# Shaping a nanobody against ThiS

Target, the thiamine biosynthesis protein ThiS from Synergistota: MIRLKIRPEYADLYGVDESSVLMPSAGETIRDYVVRSGIGKEENILPVVNNRTKPWNYSFSEGDVLEIYPMAASG

Starting nanobody (VHH): QVQLQESGGGLVQAGGSLRLSCAASGNTSGISRTGWYRQAPGKEREFVAGISSGGTRYADSVKGRFTISRDNAKNTVYLQMNSLKPEDTAVYYCAAYDSVRRSNYWGQGTQVTVSS

Predicted complex (target, then binder):
Amino acid sequence: MIRLKIRPEYADLYGVDESSVLMPSAGETIRDYVVRSGIGKEENILPVVNNRTKPWNYSFSEGDVLEIYPMAASG
Amino acid sequence: QVQLQESGGGLVQAGGSLRLSCAASGNTSGISRTGWYRQAPGKEREFVAGISSGGTRYADSVKGRFTISRDNAKNTVYLQMNSLKPEDTAVYYCAAYDSVRRSNYWGQGTQVTVSS
Repeated sequence: MIRLKIRPEYADLYGVDESSVLMPSAGETIRDYVVRSGIGKEENILPVVNNRTKPWNYSFSEGDVLEIYPMAASG
Repeated sequence: QVQLQESGGGLVQAGGSLRLSCAASGNTSGISRTGWYRQAPGKEREFVAGISSGGTRYADSVKGRFTISRDNAKNTVYLQMNSLKPEDTAVYYCAAYDSVRRSNYWGQGTQVTVSS
């Protein structure tokens, strides 16, 4: 099970929360998840896994906690 | 690859000021967004401020006290922190998104301690 936490700052900015998006799966990459999930655009997201930033091609392991932060606001 | 290095942290009295720097080196031409984040002991990491070509954004807790800016000639993003409070004590991290390479980068952090 991958846990998803959408930071309040991101949720407020883009109008999403954990109940409004698809959940990530073990073995898929952060990028593939973001593309399918309804969570937002890659350029607006700083992904953090287990309290560390990860590259967009990181594949989730079982038990991971994915946090979604805003990456600077832009037009 | 891009490397981000934070600097400018330290110990300061309440009401004082610090300027943090996030210097980018390497192939930096694709960086389109840079943000500052912080984590205080026992608290979750939070967004502080961000800058892109489309403007700036600040967390409510720092509006009016902190200013983010960019010096393109030095490939450096600054966080000017004024009127510092003890609750601003945290490790401050910068992160950047490269829209050309579709990659993000993260610094190692710099400690800011505000004493009363």

The site on ThiS includes strand residues Leu46, Tyr69 and Pro70, helix residues Glu9, Leu13, Arg31, Glu42 and Glu43, a loop around Trp56, and the tail from Met71 to Gly75. Both chains are numbered sequentially, without an antibody numbering scheme. All structures and outcomes here are computed predictions, untested by experiment. Each variant is built on and compared with the best design so far, called the working design.

## 1. R102W

What happens when R102W puts a large aromatic side chain into CDR3?

Predicted affinity is far lower, and Arg102 stays. This binder arginine forms a salt bridge with target Glu42 and, despite their like charges, packs against target Arg31, with a backbone hydrogen bond to it. The variant cannot be placed reliably on ThiS, but losing the charge pair is a plausible cause.

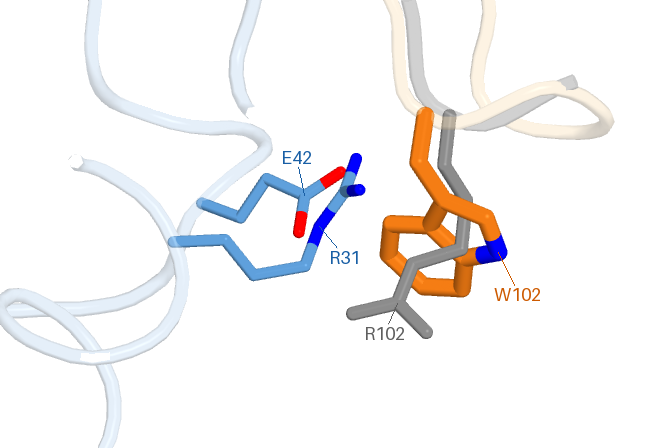
R102W is laid onto the earlier design's pose, with the old side chain gray, the new one orange, and target Arg31 and Glu42 blue. In every panel, a dashed line is a polar contact in that particular model; the text follows the consensus of the predictions, so the two can differ.

## 2. Y97N

How does the design respond to Y97N, which swaps a CDR3 ring for a small amide?

The variant is expected to be a much weaker binder and is dropped. Binder Tyr97 hydrogen-bonds to target Glu42 and lies against Glu42, Glu43 and Met71. No dependable complex emerges with asparagine, which is probably too short to cover the same surface.

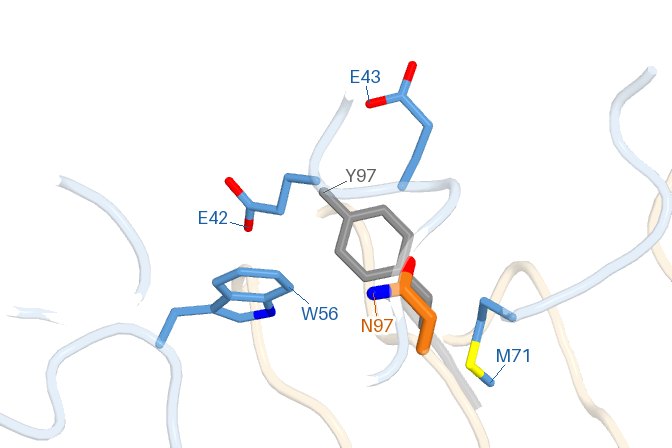
Y97N is shown with target Glu42, Glu43, Trp56 and Met71.

## 3. I51Q

What does a polar side chain in CDR2, introduced by I51Q, do?

The edit is predicted to be deleterious, so Ile51 remains. The binder's isoleucine only grazes target Ala72, and the variant's placement is uncertain, so contacts do not explain the result. A hydrophobic residue here may support the nanobody's own structure.

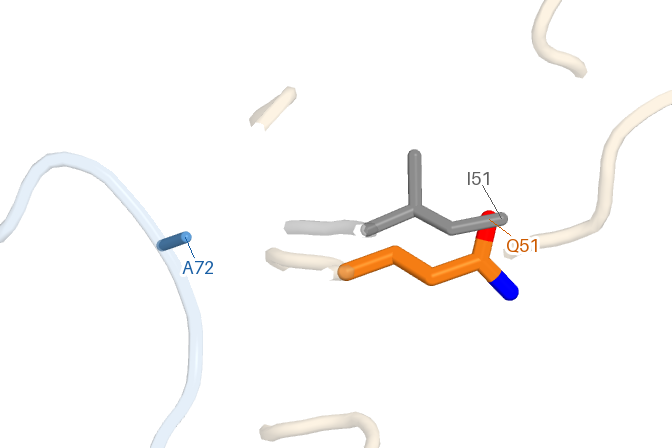
I51Q appears beside target Ala72.

## 4. A95V

A95V adds two methyl groups at the base of CDR3; what follows?

Predicted affinity is lower, and the edit is discarded. Binder Ala95 rests against target Leu46. Valine could suit a leucine neighbor chemically, yet the variant finds no convincing binding arrangement, suggesting too little room for a branched side chain.

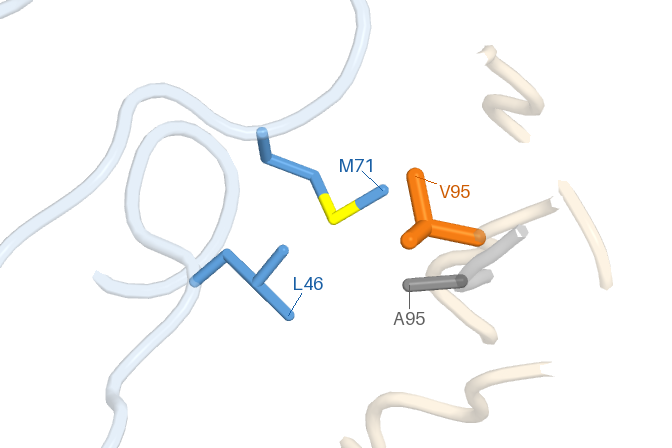
A95V is shown with target Leu46 and Met71.

## 5. S103D

How does S103D, which adds a negative charge to CDR3, fare?

It is predicted to be beneficial and joins the working design. Binder Ser103 only brushes target Trp56, whereas Asp103 hydrogen-bonds to that residue's backbone and packs against target Pro55. A carboxylate is a good acceptor for a backbone NH, which may anchor CDR3 to this loop.

Elsewhere, binder Arg45 gains a hydrogen bond to target Thr53, and binder Trp106 trades packing on target Leu46 for Lys54. Binder Ser52 loses its hydrogen bond to the backbone of target Ala73.

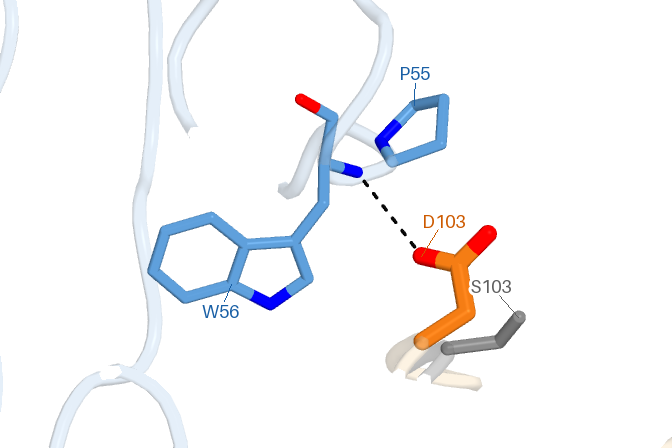
S103D appears with target Pro55 and Trp56.

## 6. G55H

What is the effect of giving a CDR2 glycine an imidazole ring through G55H?

The edit is predicted to be neutral and is not kept. Binder Gly55 hardly reaches target Ala73, while His55 packs against it. However, binder Arg33 loses its salt bridge to target Glu43, and the two changes may offset each other.

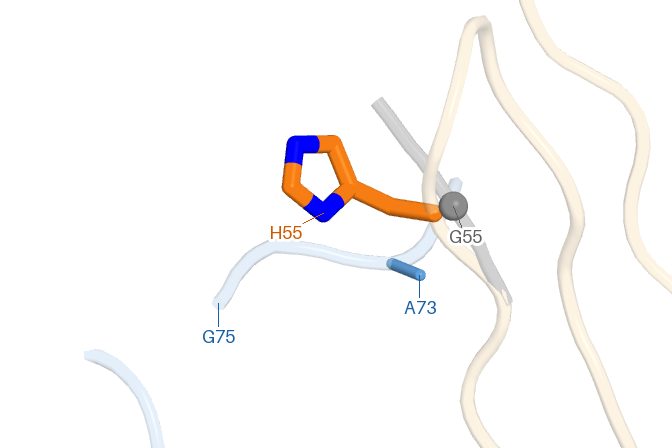
G55H is shown with target Ala73 and Gly75.

## 7. S52G + Y97N

What comes of shrinking side chains in both CDR2 and CDR3 with S52G + Y97N?

This variant is expected to be a weaker binder, and neither edit is retained. Binder Ser52, which now hydrogen-bonds to the backbone of target Ser74, becomes a glycine that merely skims Ala73. Binder Asn97 still meets target Met71 but lacks tyrosine's contacts with Glu42 and Glu43.

Binder Asp103 and Arg45 also lose their recently gained contacts with the target loop. A new hydrogen bond from binder Tyr37 to the target's Ala72 backbone and renewed packing of binder Trp106 on target Leu46 apparently cannot compensate. Y97N is suspect from its earlier solo result, but the share of S52G is unknown.

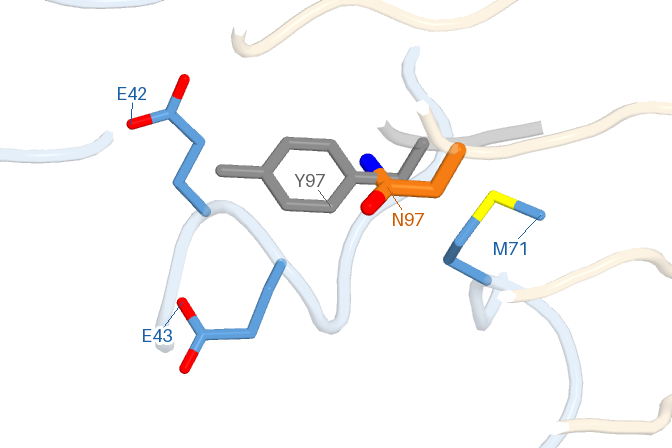
Y97N appears with target Glu42, Glu43 and Met71.

## 8. N104P

How does the nanobody respond when N104P places a proline in CDR3?

Predicted affinity is much lower, so the edit is rejected. Binder Asn104 sits against target Leu46, while the proline variant has no trustworthy modelled position. Proline restricts the backbone and removes its NH, which could distort the loop.

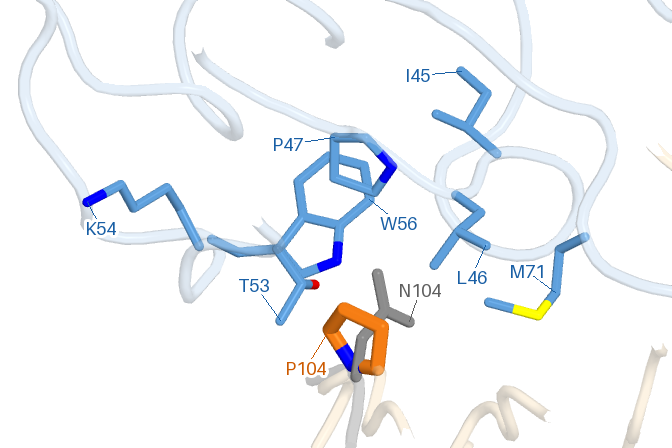
N104P is shown amid target residues including Leu46, Thr53, Trp56 and Met71.

## 9. A95R

What does a long, charged side chain do at the base of CDR3 in A95R?

It is predicted to be strongly deleterious, and Ala95 stays. The alanine's contact with target Leu46 gives way to a complex too uncertain to interpret. Together with the valine result, this suggests a tight space, where arginine would also bring charge against a nonpolar surface.

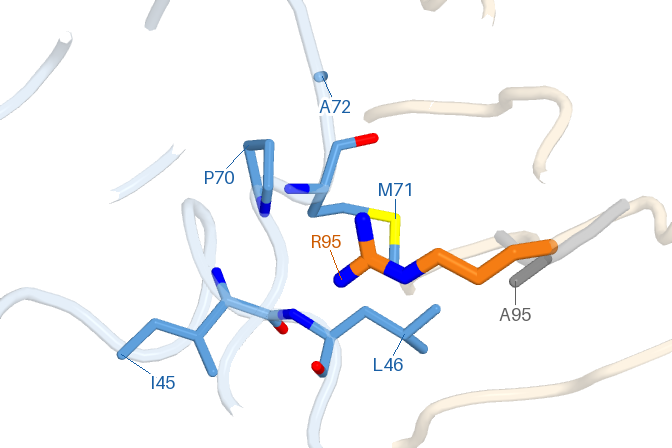
A95R is laid onto the earlier design's pose, near target Ile45, Leu46, Pro70, Met71 and Ala72.

## 10. R57L

R57L replaces a charged CDR2 residue with a hydrophobic one; what is the result?

The variant is expected to be a stronger binder and becomes the working design. Binder Arg57 packs against target Leu13 and Ala73, while Leu57 retains only the Leu13 contact. The benefit probably comes from a better chemical match: leucine meets this nonpolar patch without partly burying a charge.

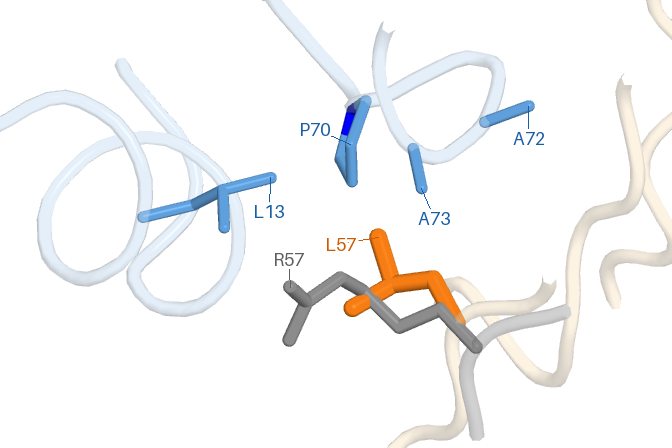
R57L appears with target Leu13, Pro70, Ala72 and Ala73.

## 11. G55H

With Leu57 now nearby in CDR2, how does G55H fare?

Predicted affinity is essentially unchanged, and Gly55 remains. The glycine has no consistent target contact here, whereas histidine reaches target Ser74 and Gly75. The salt bridge from binder Arg33 to target Glu43 again disappears, possibly cancelling any gain.

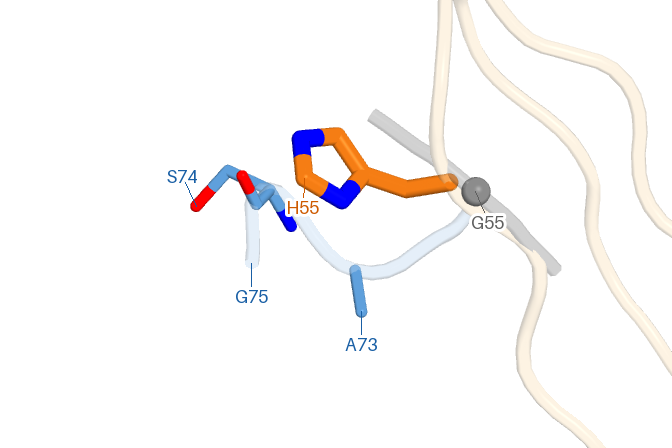
G55H is shown with target Ala73, Ser74 and Gly75.

## 12. G55R

What if the same position takes a positive charge through G55R?

This edit is also predicted to be neutral and is left out. Unlike glycine, binder Arg55 leans on target Gly75, but binder Arg33 once more loses its salt bridge to target Glu43. Reaching the tail from this position seems to offer no net advantage.

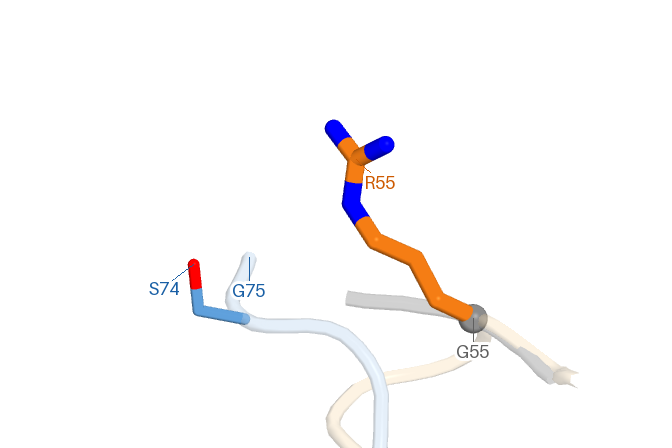
G55R appears beside target Ser74 and Gly75.

## 13. Y97H

How does a smaller aromatic ring in CDR3 perform in Y97H?

Predicted affinity is lower, so Tyr97 is retained. Binder His97 preserves the packing against target Glu42, Glu43 and Met71 but lacks the hydrogen bond to Glu42. This suggests that a ring alone is insufficient and that the reach of tyrosine's hydroxyl matters.

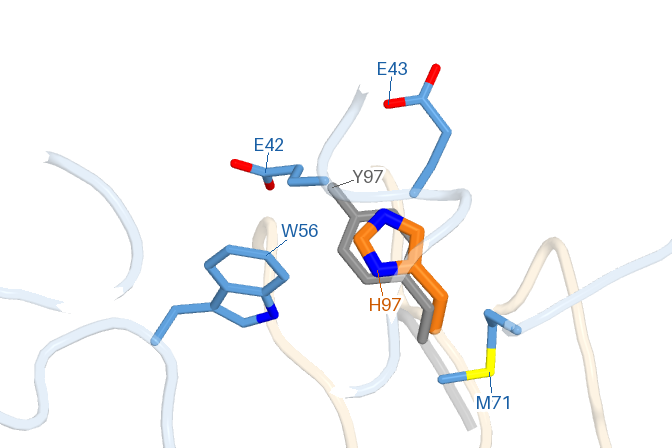
Y97H is shown with target Glu42, Glu43, Trp56 and Met71.

## 14. G54F + N104G

What happens when G54F + N104G adds a ring to CDR2 and removes a side chain from CDR3?

The pair is predicted to be beneficial, and both edits enter the working design. Binder Phe54 packs against target Ser74 and Gly75, which glycine only grazes. Binder Gly104 gives up asparagine's packing on target Leu46 and lightly touches Trp56.

Binder Tyr97 shifts its packing from target Met71 to Trp56, and binder Leu57 picks up target Ala72. Binder Glu46 no longer lies close to the like-charged target Glu9, although binder Arg33 loses a hydrogen bond to target Asn44. The ring may cover the tail while glycine lets CDR3 settle, but neither edit can be credited separately.

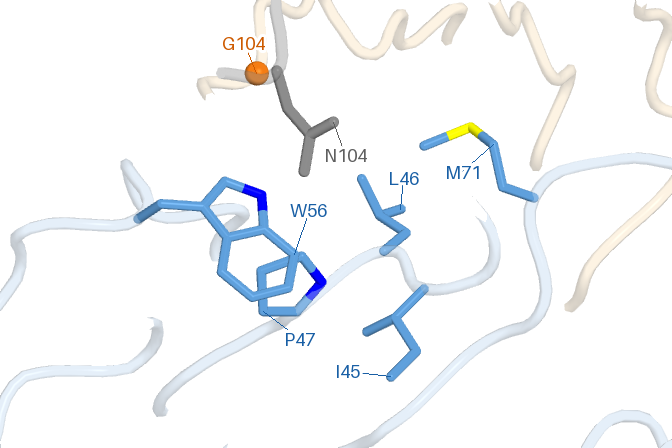
N104G appears with target Ile45, Leu46, Pro47, Trp56 and Met71.

## 15. Y97E

What does Y97E, an acidic replacement in CDR3, do to this design?

The variant is expected to be a weaker binder and is set aside. Binder Glu97 hydrogen-bonds to target Trp56 but loses tyrosine's hydrogen bond to Glu42 and its packing on Glu42, Glu43 and Trp56. A carboxylate probably suits this acidic patch poorly.

Binder Arg33 and Arg45 also rearrange, gaining backbone-mediated hydrogen bonds while Arg33 stops packing on target Glu43 and Arg45 releases target Asn51 and Thr53.

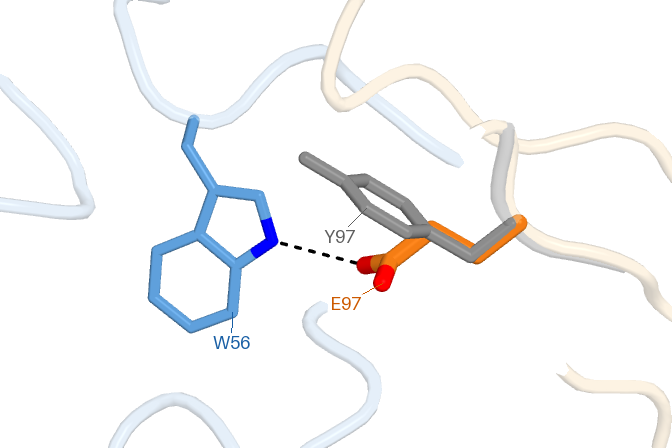
Y97E is shown beside target Trp56, with the old binder laid onto the new pose.

## 16. G35R + I51F

How do larger side chains in CDR1 and CDR2 fare in G35R + I51F?

Predicted affinity is far lower, and both edits are dropped. Binder Gly35 and Ile51 each make glancing contact with target Met71, and Ile51 also with Ala72. The variant yields no reliable complex. Crowding near the start of the target's tail is plausible, but either edit could be responsible.

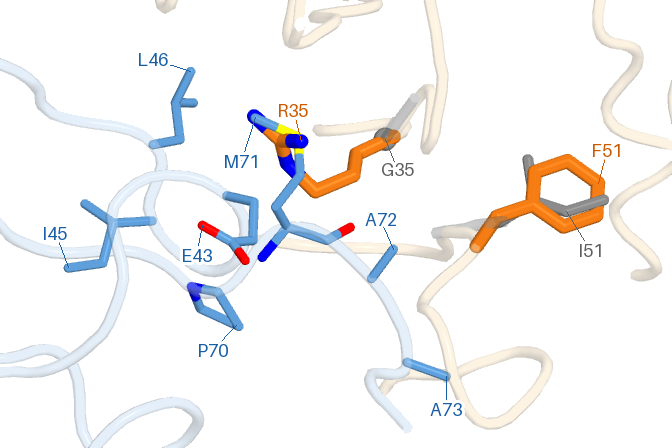
G35R + I51F is laid onto the earlier design's pose, near target residues including Leu46, Pro70, Met71 and Ala72.

## 17. T34W + G55F

What follows when T34W + G55F places aromatic rings in CDR1 and CDR2?

The combination is predicted to be strongly deleterious, leaving the working design unchanged. Binder Trp34, like threonine, scarcely meets target Met71, while Phe55 gains packing on target Ala73 that glycine lacks.

Binder Ser52 and Arg102 gain contacts too, but the framework suffers. Its Arg45 loses hydrogen bonds to target Asn51 and Thr53, its Phe47 loses a backbone hydrogen bond to target Glu9, and its Glu46 again approaches that glutamate. Since position 55 tolerates other large residues, tryptophan may be disturbing the nanobody's fold, though no variant isolates it.

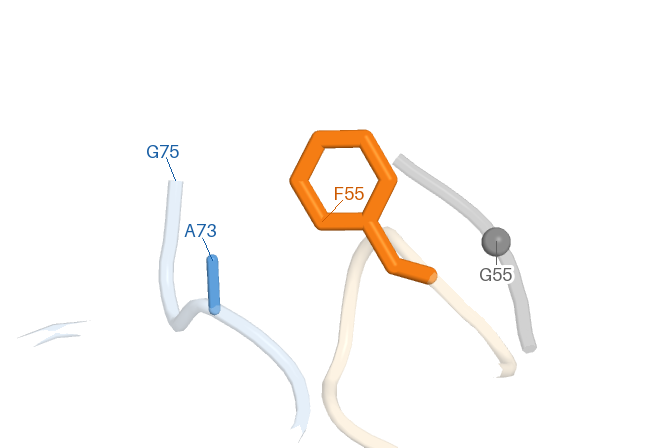
G55F appears with target Ala73 and Gly75.

## The resulting design

The best design overall carries G54F + R57L + S103D + N104G and is expected to be a much stronger binder than the starting nanobody, with a confidently modelled interface.

Final sequence: QVQLQESGGGLVQAGGSLRLSCAASGNTSGISRTGWYRQAPGKEREFVAGISSFGTLYADSVKGRFTISRDNAKNTVYLQMNSLKPEDTAVYYCAAYDSVRRDGYWGQGTQVTVSS

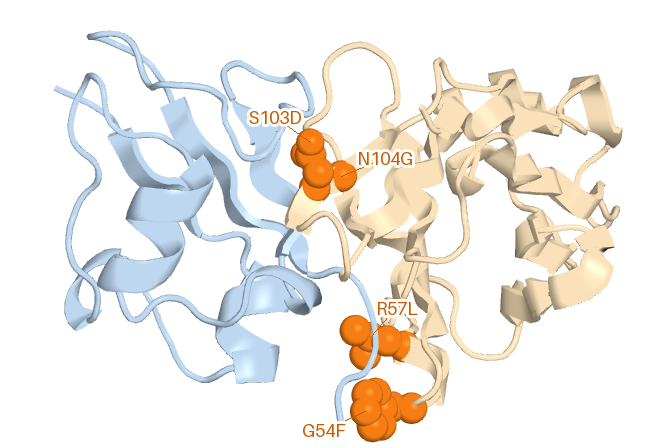
The whole final complex is shown with the target pale blue, the binder pale orange and the side chains that differ from the start as orange spheres.

## What ThiS wants from a binder

In CDR3, the predictions favor Tyr97 for its ring and hydrogen bond to target Glu42, Arg102 for its salt bridge to the same glutamate, and an acceptor such as Asp103 for the backbone of target Trp56. They favor a small Ala95 against target Leu46 and, in CDR2, a hydrophobic Leu57 against target Leu13. The binder's aromatic Phe54 and flexible Gly104 are supported only as a pair.

Unedited binder positions also carry the modelled interface, though no variant probes their requirements. Tyr37 and Phe47 supply rings against the target surface around Pro70, and Glu44 pairs with target Lys5 and Arg7. Binder Arg45 hydrogen-bonds to target Asn51, Thr53 and Tyr69, and binder Arg33 lies against target Glu43, Met71 and Ala72.

Within the binder, the predictions argue against enlarging Ala95, replacing Tyr97 with asparagine, histidine or glutamate, and introducing Trp102, Pro104 or Gln51. They also disfavor the bulky pairs G35R + I51F and T34W + G55F. Extra contact from position 55 brings no predicted gain, so matching the local chemistry and available space appears to matter more than simply touching more of ThiS.